# Reading a minibinder interface, mutation by mutation

The target, a glutathione S-transferase family protein from Myxococcota: MALEVFWGSGSGPAWRVLLALAVKGVPYESRLLSFSKGEHKTEEMLAMSPRGKVPVIRDGDFTLSESLAILHYLDRKYPTPKLFGETPEETGRIMRTIMEHECYGVSAISAFARPLLFGKLDAQRDQVLLAIDGARAELARLEAALGETETLSGQSIGAADIFVFPQLKSLERAFGKPGADTLDHGLGPLGTTFPKVQAWMHRIEALPGYEATYPPHWREG

The starting minibinder, 63 residues long: MLNIKLSDFQEELDQIYENMPDDMFTPDYAVDKMVDVLREKGYDVDPEDVKEALIELYKDYWK

The predicted pose of the binder on its target:
Amino acid sequence: MALEVFWGSGSGPAWRVLLALAVKGVPYESRLLSFSKGEHKTEEMLAMSPRGKVPVIRDGDFTLSESLAILHYLDRKYPTPKLFGETPEETGRIMRTIMEHECYGVSAISAFARPLLFGKLDAQRDQVLLAIDGARAELARLEAALGETETLSGQSIGAADIFVFPQLKSLERAFGKPGADTLDHGLGPLGTTFPKVQAWMHRIEALPGYEATYPPHWREG
Amino acid sequence: MLNIKLSDFQEELDQIYENMPDDMFTPDYAVDKMVDVLREKGYDVDPEDVKEALIELYKDYWK
Repeated sequence: MALEVFWGSGSGPAWRVLLALAVKGVPYESRLLSFSKGEHKTEEMLAMSPRGKVPVIRDGDFTLSESLAILHYLDRKYPTPKLFGETPEETGRIMRTIMEHECYGVSAISAFARPLLFGKLDAQRDQVLLAIDGARAELARLEAALGETETLSGQSIGAADIFVFPQLKSLERAFGKPGADTLDHGLGPLGTTFPKVQAWMHRIEALPGYEATYPPHWREG
Repeated sequence: MLNIKLSDFQEELDQIYENMPDDMFTPDYAVDKMVDVLREKGYDVDPEDVKEALIELYKDYWK
């Protein structure tokens, strides 16, 4: 029957799964959860995701949590287009990019973006200023990689692109939050400072089905 | 309507922010955590009222 995806608006890891399904053109049943109403921690959800987190897929009798595990599952079940490369070398490079992002990139970008996204700039201004150089270094690494290949996964959009993109959208949103313009941070607008990164993000945003993956609460208000 | 002032719980709000995991870092999850904290302290709160109060407190950030 239909593949079900349990997710929450603004969850980066859940967005990875939705983007993978868009890239593959695979229909699914969207199970958008309200965290404020506790829908992520019902008995049903905890049976599928004991940590109470999204994303979760349910594919008939099979359930799976953890976004990277889900991406691998979907790539094996729906092999076109391949997300993790054709050769061991390609797969290794894609997974290296993913793991560098998970281990280093998320936190480096989050150190700058998170206080802006949640209204903590006044309380944490010095910490945000100190985080600029780390965020710049991560963006510079991405810009350089996109100078060598068309995407972070090689020549076409693949798993590394899907995995990294949500954090870059969060960073882009942080640039528009109150007080960001007072920081003189020099990280954005991305089209000026990291034009290959911006072009790459636009390619992902142009994917058929992208609009259905966009966090709904970002369109409201 | 929420009959308690969320500004009286600033230390709790700060702890929620500091302890939110990156993979659940959304306003909606913050509401869930605040509901948990208030109920632990003995307040009988409706999650929708807590959400409205947090939106009012953090207007420009909770879009």

The target's site includes a glycine- and serine-rich stretch (S9 to G12), the aromatic side chains of F35, F118 and W218, and the basic residues K41, K53, R114 and K120. The binder faces it mainly with its first two helices, the loop between them and its tail.

All structures and changes in binding here come from computation, not experiment. Each mutant is built on and compared with the baseline, the best design so far.

## 1. M20Q + P47S

What does M20Q + P47S do to the starting design? It is predicted to diminish binding, so the baseline stands. Binder loop residue 20 still lies against target F118 but loses its backbone hydrogen bond to R114. Binder position 47, in helix 3, hardly meets the target either way. The binder shifts, breaking the salt bridge from its D14 to target K120.

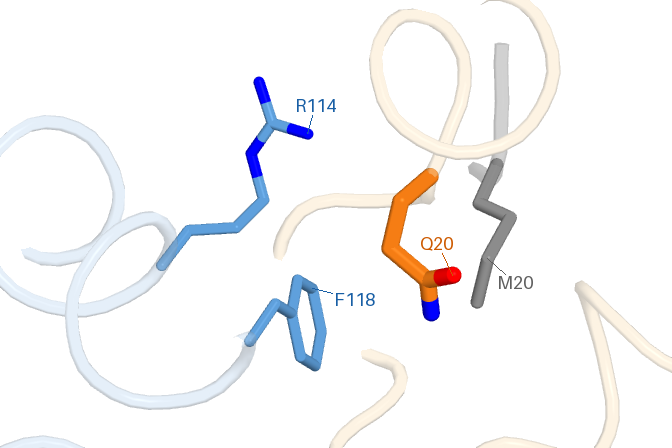
M20Q, with the old side chain in gray, the new one in orange, and target R114 and F118 in blue. Here and below, any dashes link polar atoms that lie close in one sampled model; the discussion ignores those that don't recur across predictions.

## 2. D14N + T26N

How about two asparagines, D14N + T26N? They are predicted to boost binding, and both enter the baseline. In helix 1, N14 trades the salt bridge with target K120 for a hydrogen bond. In the loop, T26 only rests against target G10, whereas N26 hydrogen-bonds to the S9 backbone and touches F35 and H217. That extra anchoring may explain the gain, though neither mutation is tested alone.

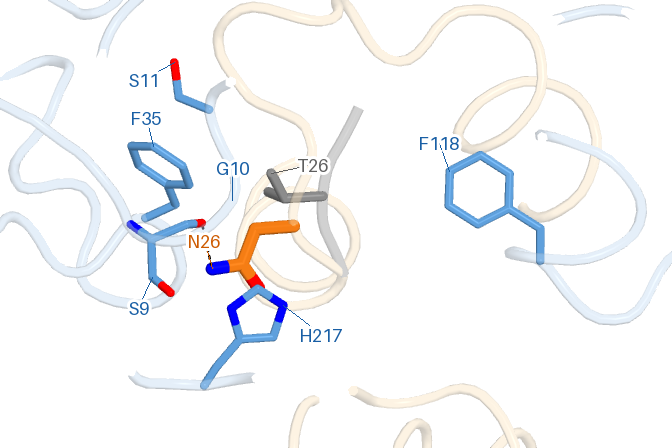
T26N beside target S9, G10, F35 and H217.

## 3. D23T + D60F

What happens when D23T + D60F removes two negative charges? Predicted binding falls sharply. Binder residue 23 swaps a backbone hydrogen bond with target S11 for one with G12, and the loop loses contacts with K53. In the tail, F60 settles against target P178, apparently too little compensation.

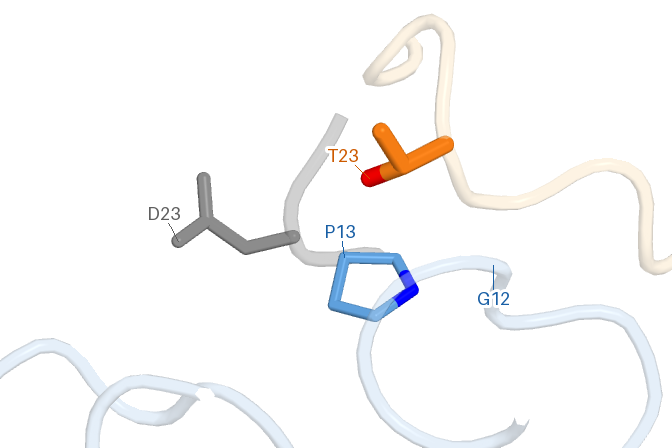
D23T near target G12 and P13, with the old binder overlaid on the new pose.

## 4. N14M + D23L + M24R + Y58M

Where does N14M + D23L + M24R + Y58M lead? It is predicted to diminish binding greatly, and the binder cannot be placed reliably. In the baseline, M24 lies against target F35, H40 and K53, so an arginine there might be repelled by the lysine. With four mutations, that remains a guess.

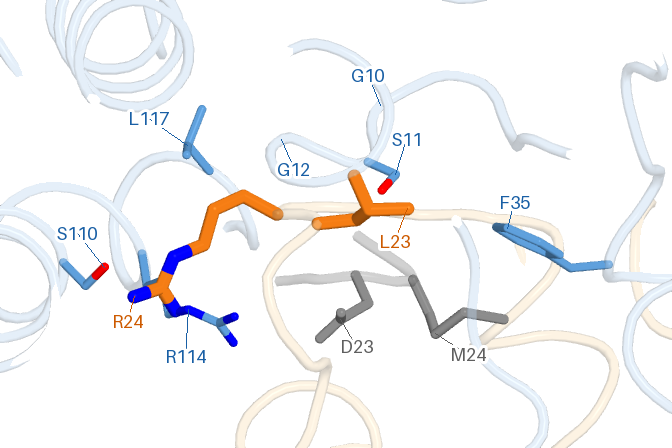
M24R and D23L overlaid on the earlier pose, near target S11, F35 and R114.

## 5. N14E + D23Y + F25E + D32Y

What would you expect of N14E + D23Y + F25E + D32Y? Modelled binding drops steeply. Binder E14 and E25 do form salt bridges, to target K120 and R173. But helix 2 loses its bridge from D32 to target K41, and the loop gives up the F25 ring that leans on target R114 and F118. New charge pairs may not repay the cost of stripping water from a carboxylate.

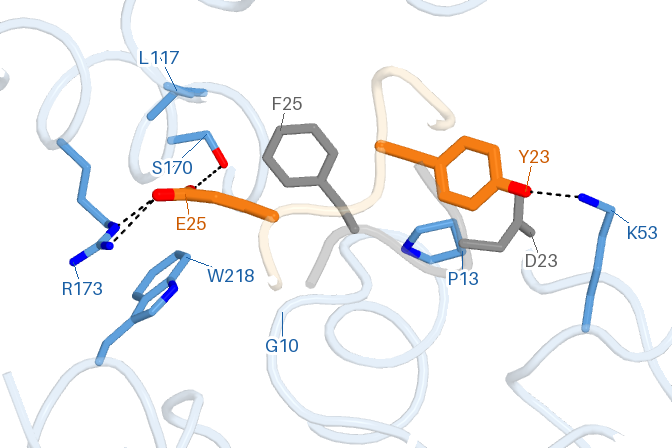
F25E and D23Y among target P13, K53, S170 and R173.

## 6. D22A + V31W

And one smaller side chain with one larger, D22A + V31W? The pair is predicted to diminish binding. Alanine cannot keep the binder loop's salt bridge to target R114, although its backbone bonds to S110 and Q167. In helix 2, W31 finds no partner beyond target S36, which valine already reaches.

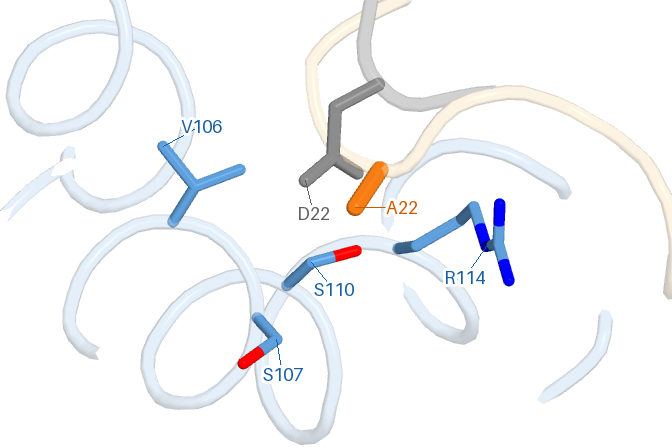
D22A near target S110 and R114, with the old binder overlaid on the new pose.

## 7. Y17F + M24W + P47H + Y61Q

How does Y17F + M24W + P47H + Y61Q fare? It is expected to diminish binding severely, and no dependable arrangement emerges. Tryptophan may crowd the binder loop, and glutamine removes a tail ring that rests on target F118 and P178, but the cause is unresolved.

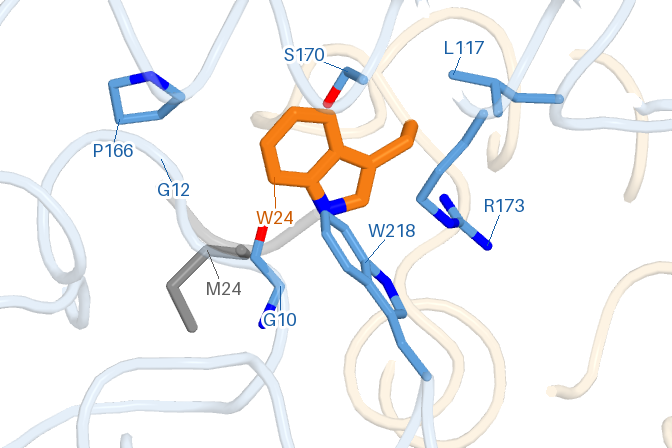
M24W overlaid on the earlier pose, near target L117, P166 and W218.

## 8. M24E + K63R

What follows from M24E + K63R? A large predicted loss of binding. Binder residue 24 leaves target F35, H40 and K53 to pair with R173 and K177. The binder shifts, its D22 loses the bridge to target R114, and its last residue sheds its hydrogen bonds. The new charge plausibly pulls the loop out of place.

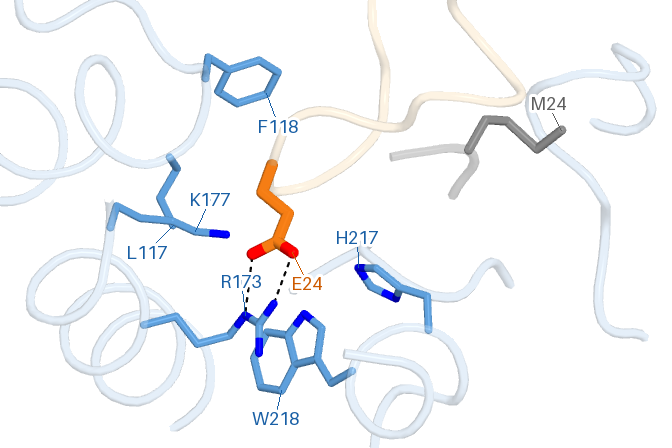
M24E near target L117, R173 and K177, with the old binder overlaid on the new pose.

## 9. E48M + Y61L

Does E48M + Y61L help or hurt? It is predicted to diminish binding heavily, leaving the binder's placement uncertain. Binder E48, in helix 3, has no lasting target contact, so suspicion falls on losing the ring at 61, though an effect on the fold is possible.

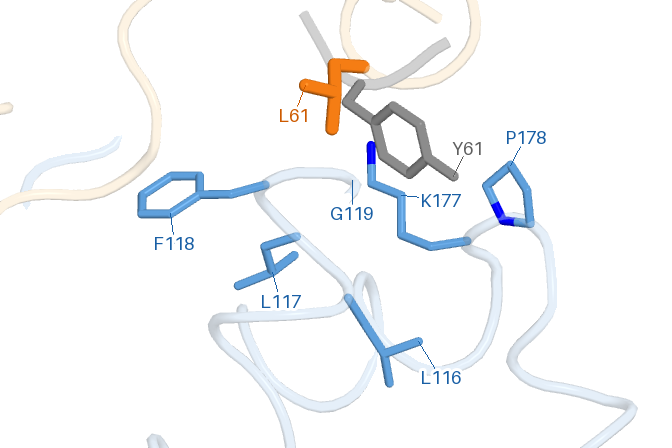
Y61L beside target F118, G119, K177 and P178.

## 10. D28A + K63H

What about D28A + K63H? Computed binding is far weaker, with no trustworthy model of the complex. In the baseline, D28 in helix 2 hydrogen-bonds to target S34, S36 and the F35 backbone, while binder K63 bonds to target R173, K177 and E220. Disturbing either network could be responsible.

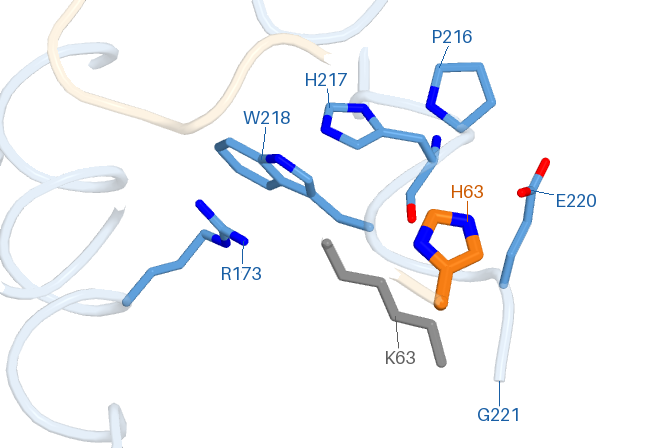
K63H overlaid on the earlier pose, near target R173, E220 and G221.

## 11. E18D + F25Y + D32A + Y61F

Which way does E18D + F25Y + D32A + Y61F go? It is predicted to boost binding, and all four mutations join the baseline.

The binder shifts, and its residue 25 moves from target R114, L117 and F118 into a pocket lined by G10, G12, P166, Q167, S170 and W218. There Y25 hydrogen-bonds to Q167 and the backbones of P166 and Q167, while its own backbone bonds to target G10 and H217. Tyrosine suits such a pocket, with a ring to fill it and a hydroxyl for its polar groups.

Meanwhile, binder D18 loses a hydrogen bond to target Q124, A32 gives up bonds to target H40 and K41, and F61 keeps a ring against target F118. Y25 is thus the likeliest contributor, although it is not isolated.

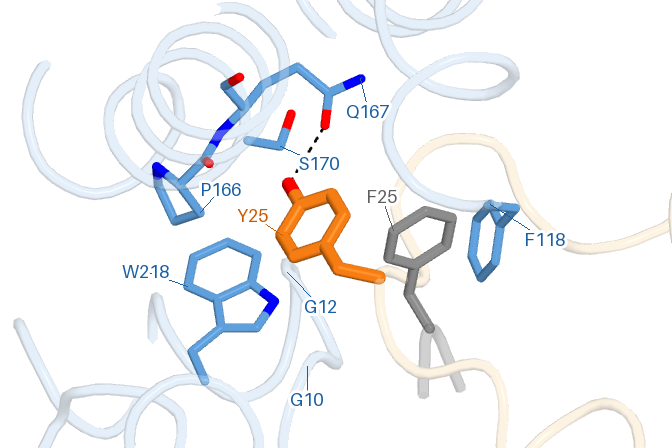
F25Y among target G10, P166, Q167, S170 and W218.

## 12. Y25G + Y29F

What comes of replacing two tyrosines, Y25G + Y29F? The mutant is predicted to diminish binding greatly. Binder F29 keeps its contact with target F35, but G25 has no side chain to fill the pocket, and the binder moves. This points to position 25.

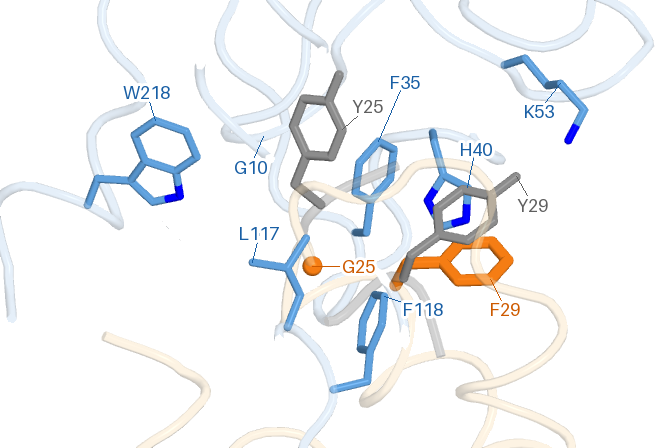
Y25G and Y29F near target G10, F35, F118 and W218.

## 13. D18Q + M20Q + D22R + P27V

How does the site receive D18Q + M20Q + D22R + P27V? Predicted binding falls a long way, and no convincing placement is found. Charge reversal is one suspect, since binder D22 pairs with target R114, which arginine should repel. Binder M20 and P27 both touch target F118, so their loss may also count.

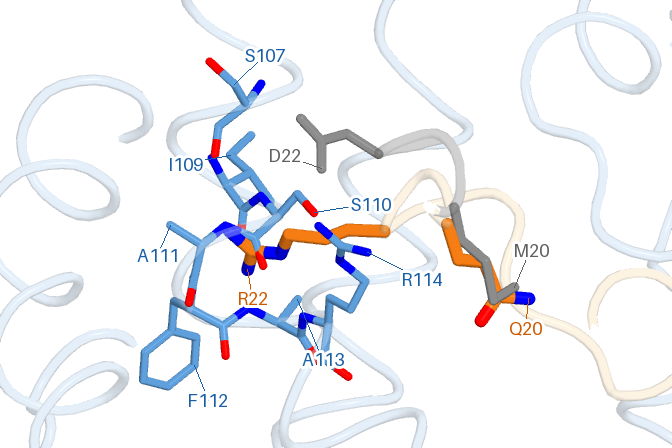
D22R and M20Q overlaid on the earlier pose, near target S107, S110 and R114.

## 14. N26Y + E48Y

And adding two tyrosines, N26Y + E48Y? This is predicted to diminish binding sharply. Binder position 48 still makes no stable contact. Y26 loses the hydrogen bond to the target's S9 backbone, and neighbouring Y25 loses pocket contacts as it moves toward target L117 and F118. Bulk at 26 seems to unseat it.

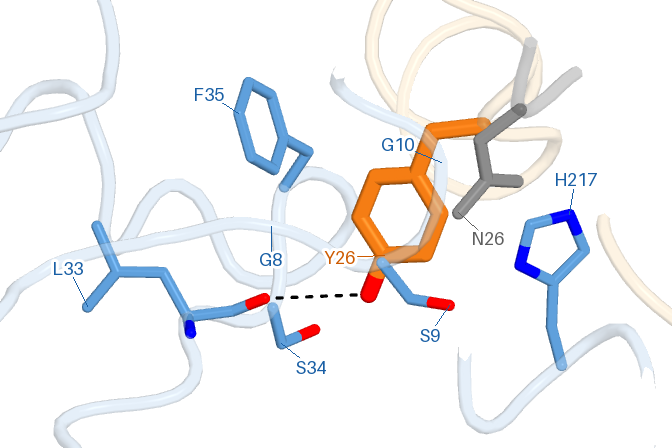
N26Y beside target S9, G10, F35 and H217.

## 15. D22Q + Y25N + N26T + V31T

What does D22Q + Y25N + N26T + V31T bring? Much weaker predicted binding. The binder shifts: Q22 lacks the bridge to target R114, N25 sits outside the pocket, and T26 loses the bond to target S9. Binder T31 still touches target S36. Several loop anchors go together, so none can take sole blame.

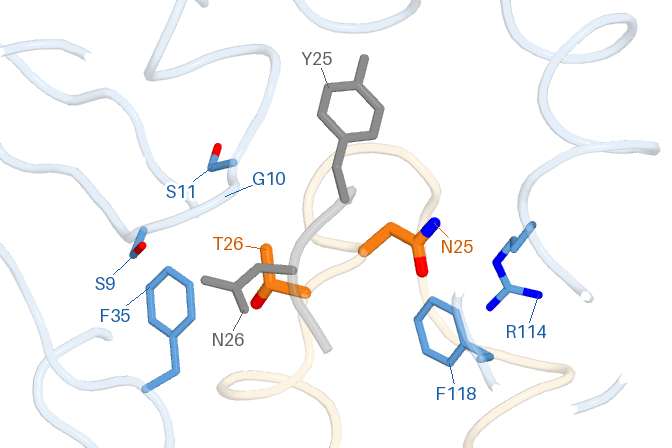
Y25N and N26T near target G10, R114 and F118, with the old binder overlaid on the new pose.

## What the target asks of a binder

The best design is mutant 11, which carries D14N + E18D + F25Y + T26N + D32A + Y61F and is predicted to bind far better than the start.

Its sequence: MLNIKLSDFQEELNQIYDNMPDDMYNPDYAVAKMVDVLREKGYDVDPEDVKEALIELYKDFWK

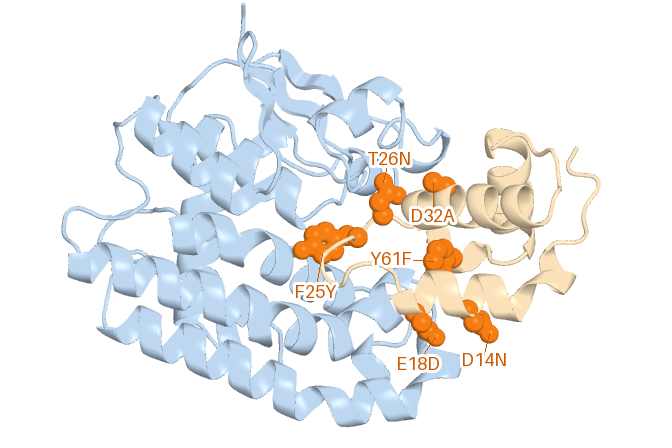
The final complex, with the target pale blue, the binder pale orange and side chains that differ from the start as orange spheres.

Because mutations always come in groups, the lessons for single positions are inferences. The predictions favor an interface carried by the binder's loop: aspartate at 22 for target R114, tyrosine at 25 for the pocket around target Q167, and a compact asparagine at 26 for the target's S9 backbone. They also favor keeping binder D23 and M24, along with D28 against target S36. Around target F118, they favor the nonpolar surfaces of binder Y17, M20, P27 and an aromatic ring at 61.

They disfavor removing or reversing the charge at 22, adding charge at 24, losing the ring at 25 or 61, and adding bulk at 26. Extra salt bridges to this basic surface appear to be a poor trade when they displace the loop.